# Designing a minibinder for ATP synthase subunit delta

The target is ATP synthase subunit delta from Caldanaerobius, possibly a single domain of it.

Target sequence: MAEIIAKRYGTAFYNACEDTDIKLCLAQLGEVCSMLSNYIEALKNPVIGYEKKQTAIVKALSGYDARVVNLVLLLIKNNHIDELKDVYEYANRMYMDMHNVKVVKVVSARPLNAEVLEKIHKKLNVKKDYIVKIENEVDPRILGGFQLKLDNRILDLSVVNRLREVKKSLQNVDVSR

Starting binder: MKDREKQLEAEMKSLLKFAKEIAKEIKKYTGNKEDYQQAKAIFQMLLKFYKVRLKRLKKEEEE

Computed backbone of the complex, before any changes:
Amino acid sequence: MAEIIAKRYGTAFYNACEDTDIKLCLAQLGEVCSMLSNYIEALKNPVIGYEKKQTAIVKALSGYDARVVNLVLLLIKNNHIDELKDVYEYANRMYMDMHNVKVVKVVSARPLNAEVLEKIHKKLNVKKDYIVKIENEVDPRILGGFQLKLDNRILDLSVVNRLREVKKSLQNVDVSR
Amino acid sequence: MKDREKQLEAEMKSLLKFAKEIAKEIKKYTGNKEDYQQAKAIFQMLLKFYKVRLKRLKKEEEE
């Protein structure tokens, strides 16, 4: 059941965004998914009428792309808002499959702020054959600095110079070092 | 700048008016704790998004 809903809505959302907008739409949808996560039960509650939920969502998501807002509203209207995360993940997987995306996981003792993550992202985007995506994972057992994971390999970085070594690894994925 | 802050303040007033409307509907369900808490959660959701927009506006101003 959930897989059918995620496929249906995720594919429709992906196709509505076309190639030119899909990256932006997915970034926004991911943010919205995270921010709504604690309010899913309230958005499901039928005592609160759809018109009130619609007004709340339109106000809350002011400034987000209309296709993102419309997806959320459609899921609420059809009683599928609890599947929002699965819908996002399905559409995101479609994007990753079509664009040869390489995921780099940044493992740190505490959540890194967006500025640090953006600097890492900028340092890693050097080749046009694929797109680098950064995910921050928290592991309190890390004593200091951060580690980068790419394709199940771990690179231990503590300073900017080690980002050069990650860039080499992305360019030479076949190299085992 | 100042115009963006005035727009955000107007949106805040609209959010507070909407929150008062939700509170009136909550009164219908004062005997049902779960429904009351979930109606309050919609208001809390609106506040969460407002705080994020305010923080982003202040960050743009510093840049």

Every structure and outcome here is predicted, and none rests on a binding measurement.

## 1. Q38H

Q: Is the binder's Q38H mutant predicted to bind more weakly than the starting design, or more strongly?

A: The prediction is more strongly, so it becomes the baseline. Like glutamine, histidine on helix 2 lies against the target's E41, A42 and N45 and hydrogen-bonds to N45. Its ring may fit more snugly, but these unchanged contacts do not explain the gain. Nearby, binder I42 shifts from target L43 to I48.

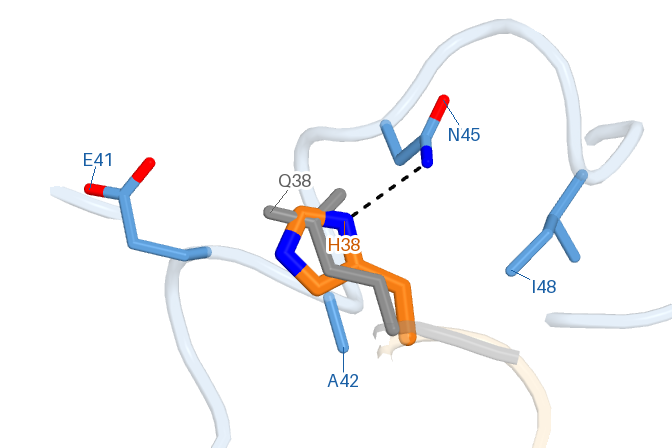
Q38H beside target E41, A42, N45 and I48, with the old side chain gray, the new one orange and target residues blue. Only one of the repeated predictions is pictured each time, with dashes for its possible hydrogen bonds; the text counts only contacts that most of the models share.

## 2. E25Q+Y29R+L46M

Q: Is this mutant expected to bind less well than the baseline?

A: No, it is predicted to bind better, and all three mutations carry forward. On helix 1, Q25 trades a salt bridge with target K52 for contact with I48 and a hydrogen bond to the G49 backbone. Where tyrosine had no steady partner, R29 hydrogen-bonds to the backbone of target P46 and V47. On helix 2, M46 keeps target A56 and K59 but loses A60. Gripping the loop's backbone plausibly helps, though no mutation can be credited alone.

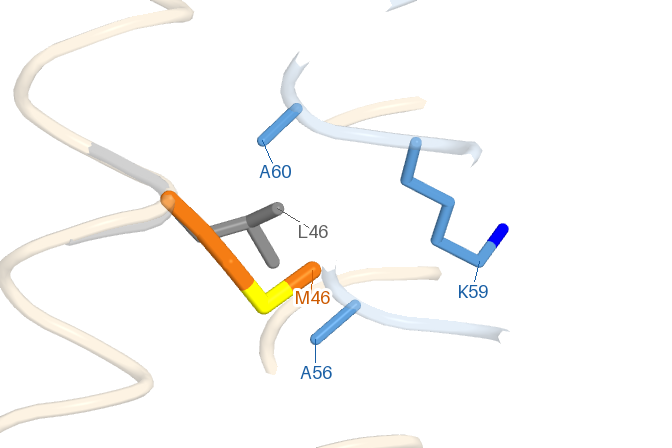
L46M beside target A56, K59 and A60.

## 3. F18A

Q: Which is predicted to bind more strongly, F18A or the baseline?

A: The baseline, by prediction. F18 on helix 1 covers the target's K52, T55 and A56, while alanine holds none of them, presumably because it is too short. The binder's Q25 and R29 also lose their hydrogen bonds to target G49 and P46.

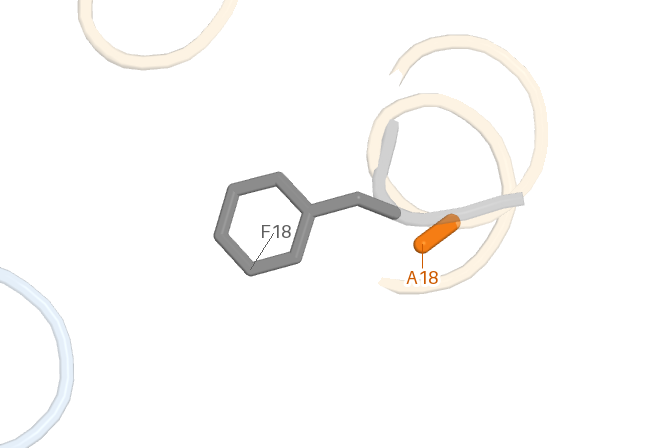
F18A, with the old binder laid onto the new pose and no target residue close enough to draw.

## 4. M46E

Q: Is the binder expected to bind better with M46E?

A: No, the prediction is far worse, with no reliable placement on the target. Methionine rests against target A56 and K59, as leucine did before it. Burying a charge there is probably costly, even beside a lysine.

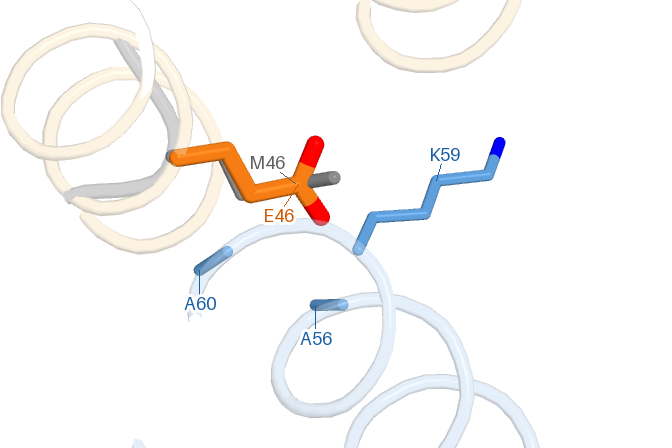
M46E beside target A56, K59 and A60.

## 5. F18M+Q25K+A41G

Q: Does this combination compromise modelled binding?

A: Yes, predicted binding suffers. M18 loses the ring's hold on target K52, T55 and A56, and K25 loses target I48 and G49. Binder position 41 only grazes the target either way, though glycine may loosen helix 2. Any of the three could contribute.

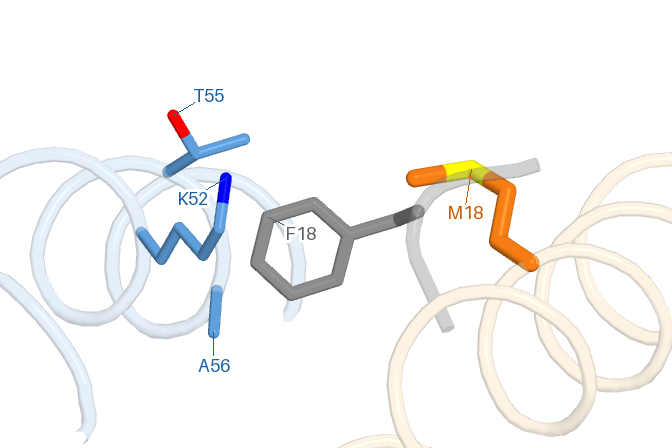
F18M beside target K52, T55 and A56.

## 6. F18S+Q25M+K48M

Q: Would this mutant's predicted binding be weaker than the baseline's, or stronger?

A: Weaker, most likely. Neither S18 nor M25 keeps a steady target contact: serine is small, and methionine lacks glutamine's hydrogen-bonding amide. On helix 2, M48 still lies against target M35 and Y39 but gives up lysine's hydrogen bond to the M35 backbone.

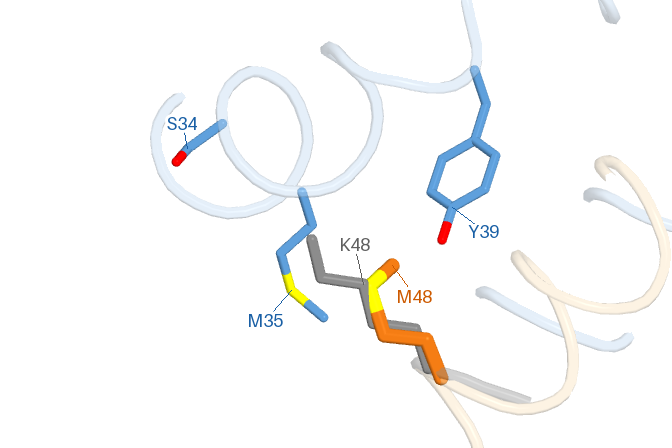
K48M beside target S34, M35 and Y39.

## 7. F43L+K48M+E61A

Q: Is this mutant computed to bind less well than the baseline?

A: Yes, less well, according to the prediction. Binder positions 43 and 61 have no steady target contact before or after, and M48 again keeps its packing without the hydrogen bond. Helix 1 loses contacts with target P46, I48 and G49, so an indirect shift is possible, but the cause is unclear.

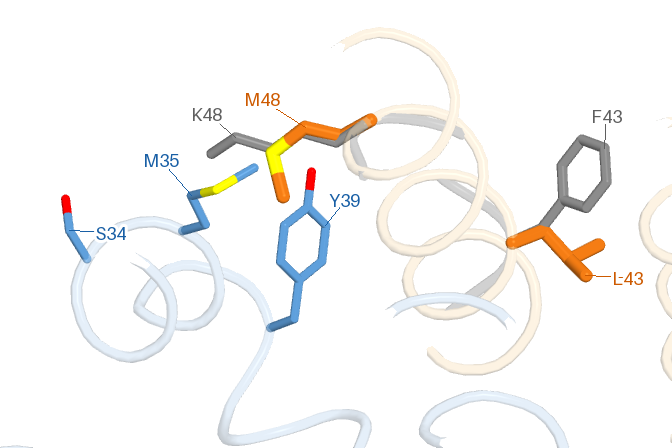
K48M and F43L, with target S34, M35 and Y39.

## 8. S14Q+M45Y+F49W

Q: Which ranks higher, this mutant or the baseline?

A: The baseline is predicted to bind far more strongly, and the mutant finds no dependable pose. In the baseline, S14 hydrogen-bonds to target K59. M45 nestles among target L36, Y39, L43, A56 and I57, and F49 among M35, L36, A60, L61 and Y64. Enlarging both helix 2 residues may overfill this hydrophobic patch.

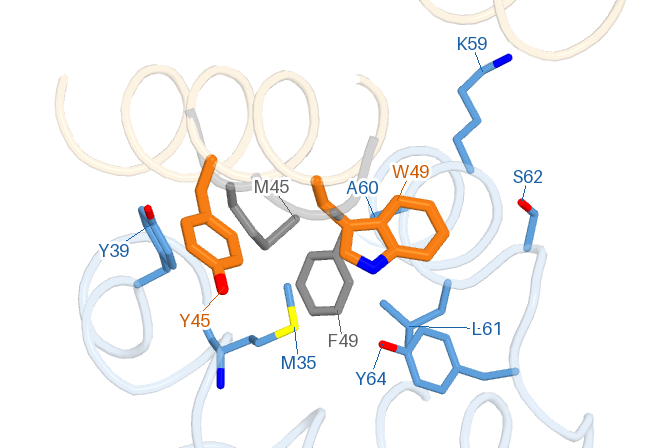
M45Y and F49W laid onto the earlier design's pose, with target M35, Y39, K59, A60, L61, S62 and Y64.

## 9. I22V+Q44L+F49M

Q: Is the binder predicted to bind better with these mutations?

A: No, it is expected to bind far worse. The shorter V22 keeps target K52 but loses I48, M49 no longer reaches target Y64, and position 44 still just brushes target Y39. Binder Q25 and R29 also lose their hydrogen bonds to the target loop. Thinner packing on both helices may be responsible.

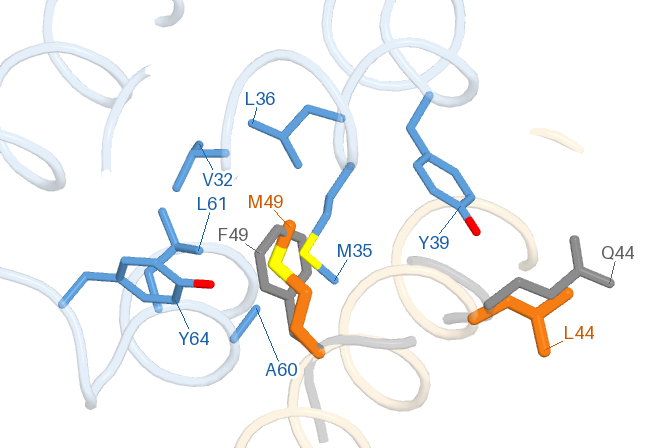
F49M and Q44L, with target V32, M35, L36, Y39, A60, L61 and Y64.

## 10. M45L

Q: Is predicted binding compromised by M45L?

A: Yes, severely, in the model. Leucine keeps target L36 and Y39 but loses L43, A56 and I57. Both side chains are hydrophobic, so shape seems decisive: the long, unbranched methionine reaches where leucine does not.

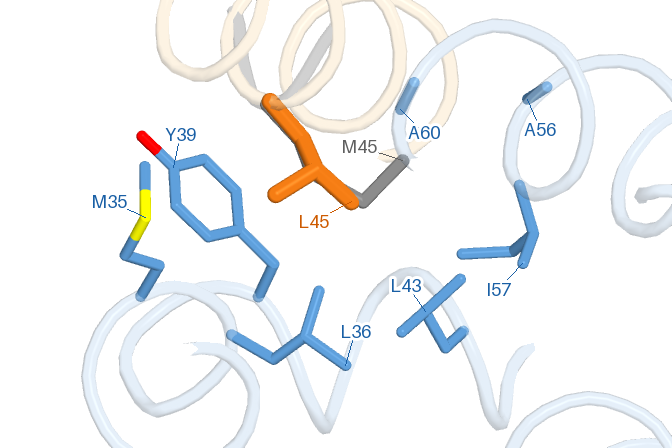
M45L among target M35, L36, Y39, L43, A56, I57 and A60.

## 11. F18L+I26A+E63Q

Q: Would this mutant be expected to bind more weakly than the baseline, or more strongly?

A: More weakly, the prediction suggests. L18 keeps target T55 and A56 but loses K52, while A26 gives up target I48 and only skims V47. Binder position 63 makes no steady contact either way. The smaller side chains probably leave helix 1 less well supported, and its hydrogen bonds to the target loop disappear too.

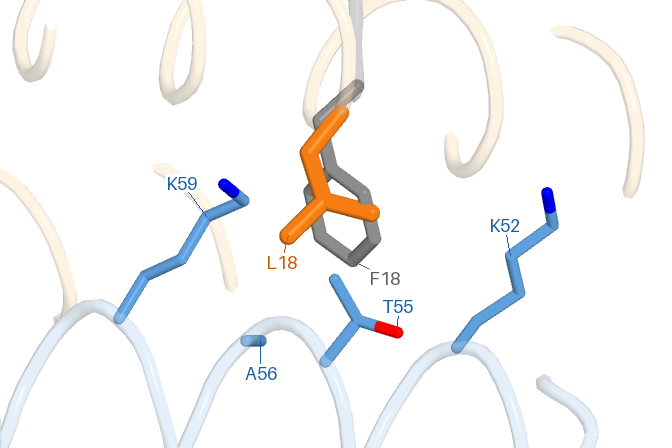
F18L beside target K52, T55, A56 and K59.

## 12. F49Y

Q: Is F49Y predicted to bind less well than the baseline?

A: Yes, it is computed to bind less well. Tyrosine gains a hydrogen bond to the target's M35 backbone and still touches M35 and A60, but loses L36, L61 and Y64. Accommodating the hydroxyl apparently costs more in packing than the bond repays.

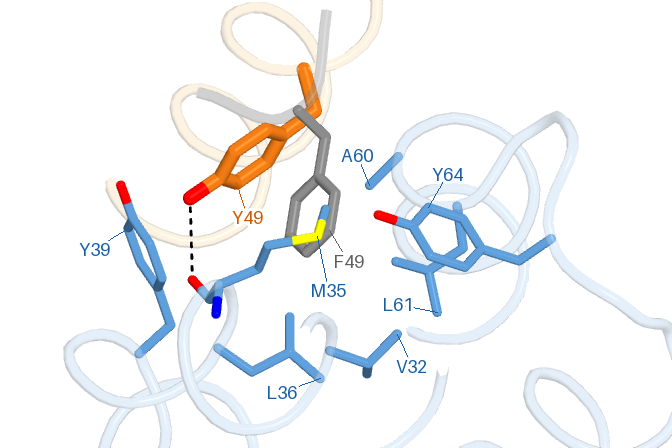
F49Y among target V32, M35, L36, Y39, A60, L61 and Y64.

## 13. R53A

Q: Between R53A and the baseline, which is expected to bind more strongly?

A: The baseline appears stronger in the prediction. R53 on helix 2 hydrogen-bonds to target S62, which alanine cannot do. Distant helix 1 contacts with the target loop also slip, so that bond may not be the whole explanation.

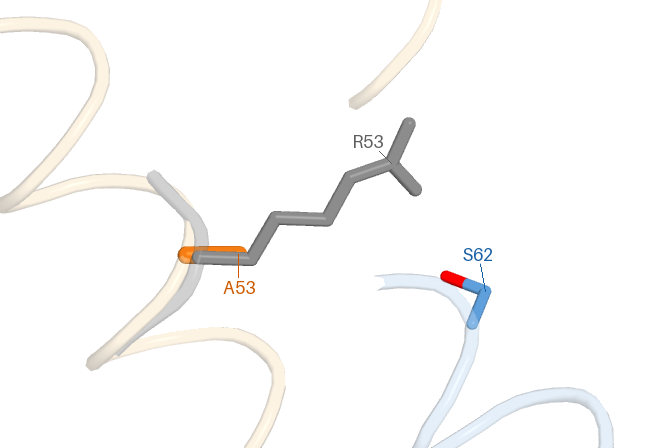
R53A beside target S62.

## 14. T30S+K48M+V52M

Q: Is the binder expected to bind better with this combination?

A: Yes, predicted binding improves, and this becomes the baseline. M52 on helix 2 keeps valine's contact with target M35 and extends to Y64. M48 stays against target M35 and Y39 without lysine's hydrogen bond, and S30, in the binder's loop, has no steady contact, like the threonine before it. Wider hydrophobic coverage is a plausible reason. K48M also appears in two weaker mutants, so its own effect is unresolved.

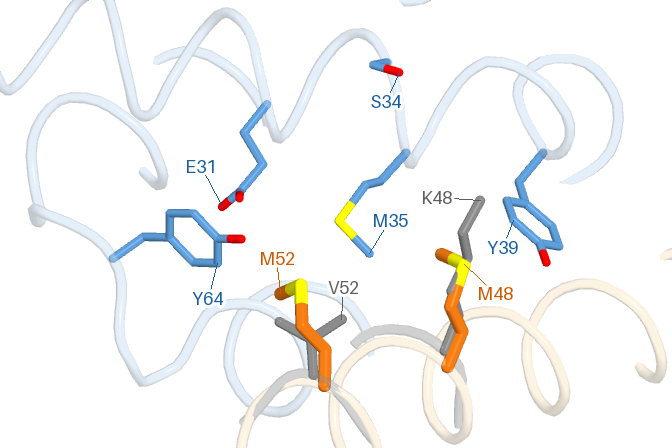
K48M and V52M, with target E31, S34, M35, Y39 and Y64.

## 15. F18L+I26A+H38N

Q: Do these mutations compromise computed binding?

A: Yes, heavily: the prediction yields no trustworthy pose. The mutant shrinks F18, which covers target K52, T55 and A56, and I26, which touches V47 and I48. That pair already features in a weaker mutant. Asparagine, shorter than glutamine and lacking histidine's ring, may also fit poorly against target E41, A42 and N45.

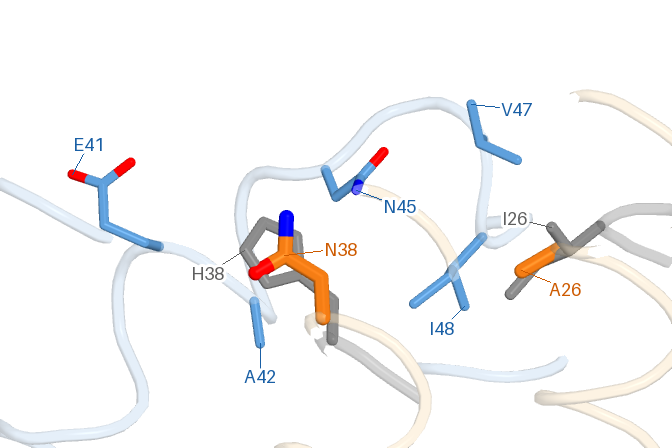
H38N and I26A, with target E41, A42, N45, V47 and I48.

## 16. Q25G+H38L+A39M

Q: Would this mutant's predicted binding be weaker than the baseline's, or stronger?

A: Far weaker, most likely, and it cannot be placed with confidence. Glycine removes the side chain that hydrogen-bonds to target G49, and leucine cannot replace histidine's bond to target N45. Methionine may crowd target I48, which alanine only grazes. Their separate effects are unknown.

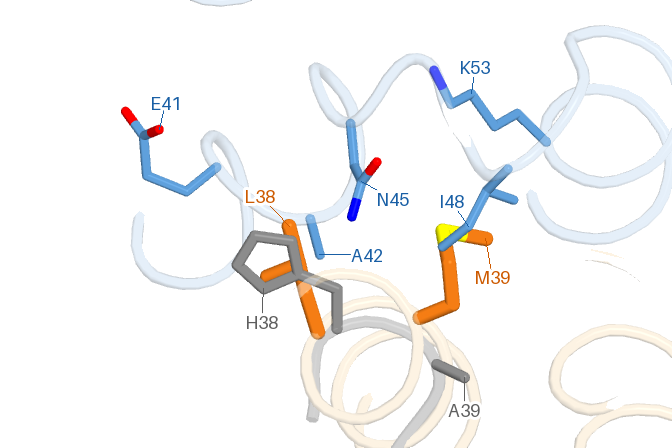
H38L and A39M laid onto the earlier design's pose, with target E41, A42, N45, I48 and K53.

## What the target wants

The best design is mutant 14, which carries E25Q+Y29R+T30S+Q38H+L46M+K48M+V52M. It has a confidently modelled interface and is predicted to bind far better than the start.

Final binder: MKDREKQLEAEMKSLLKFAKEIAKQIKKRSGNKEDYQHAKAIFQMMLMFYKMRLKRLKKEEEE

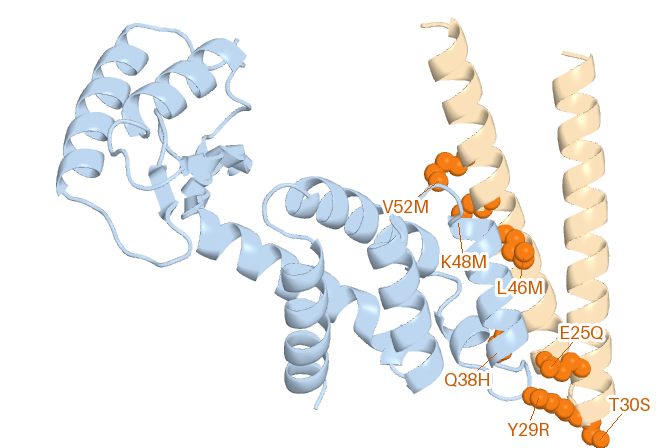
The final complex, with the target pale blue, the binder pale orange and side chains that differ from the start as orange spheres.

The predictions favor a closely fitted hydrophobic core. The binder needs a long, flexible M45 reaching target L43, A56 and I57, a nonpolar F49 ring against L36, L61 and Y64, and a large F18 over K52, T55 and A56. Methionines at binder positions 46, 48 and 52 extend this surface, though each arrives alongside other mutations.

At the target's loop from N45 to G49, the favored design offers hydrogen bonds from Q25, R29, D35 and H38, backed by packing from I22, I26 and I42. At the edges, binder E21 and R56 form salt bridges with target K52 and E31, neither tested by mutation, and arginine is preferred to alanine at binder position 53.

The predictions argue against shrinking the binder's F18, branching at 45, a negative charge at 46 and a hydroxyl at 49. Combinations that enlarge both 45 and 49, or strip the polar side chains from 25 and 38, also fare badly.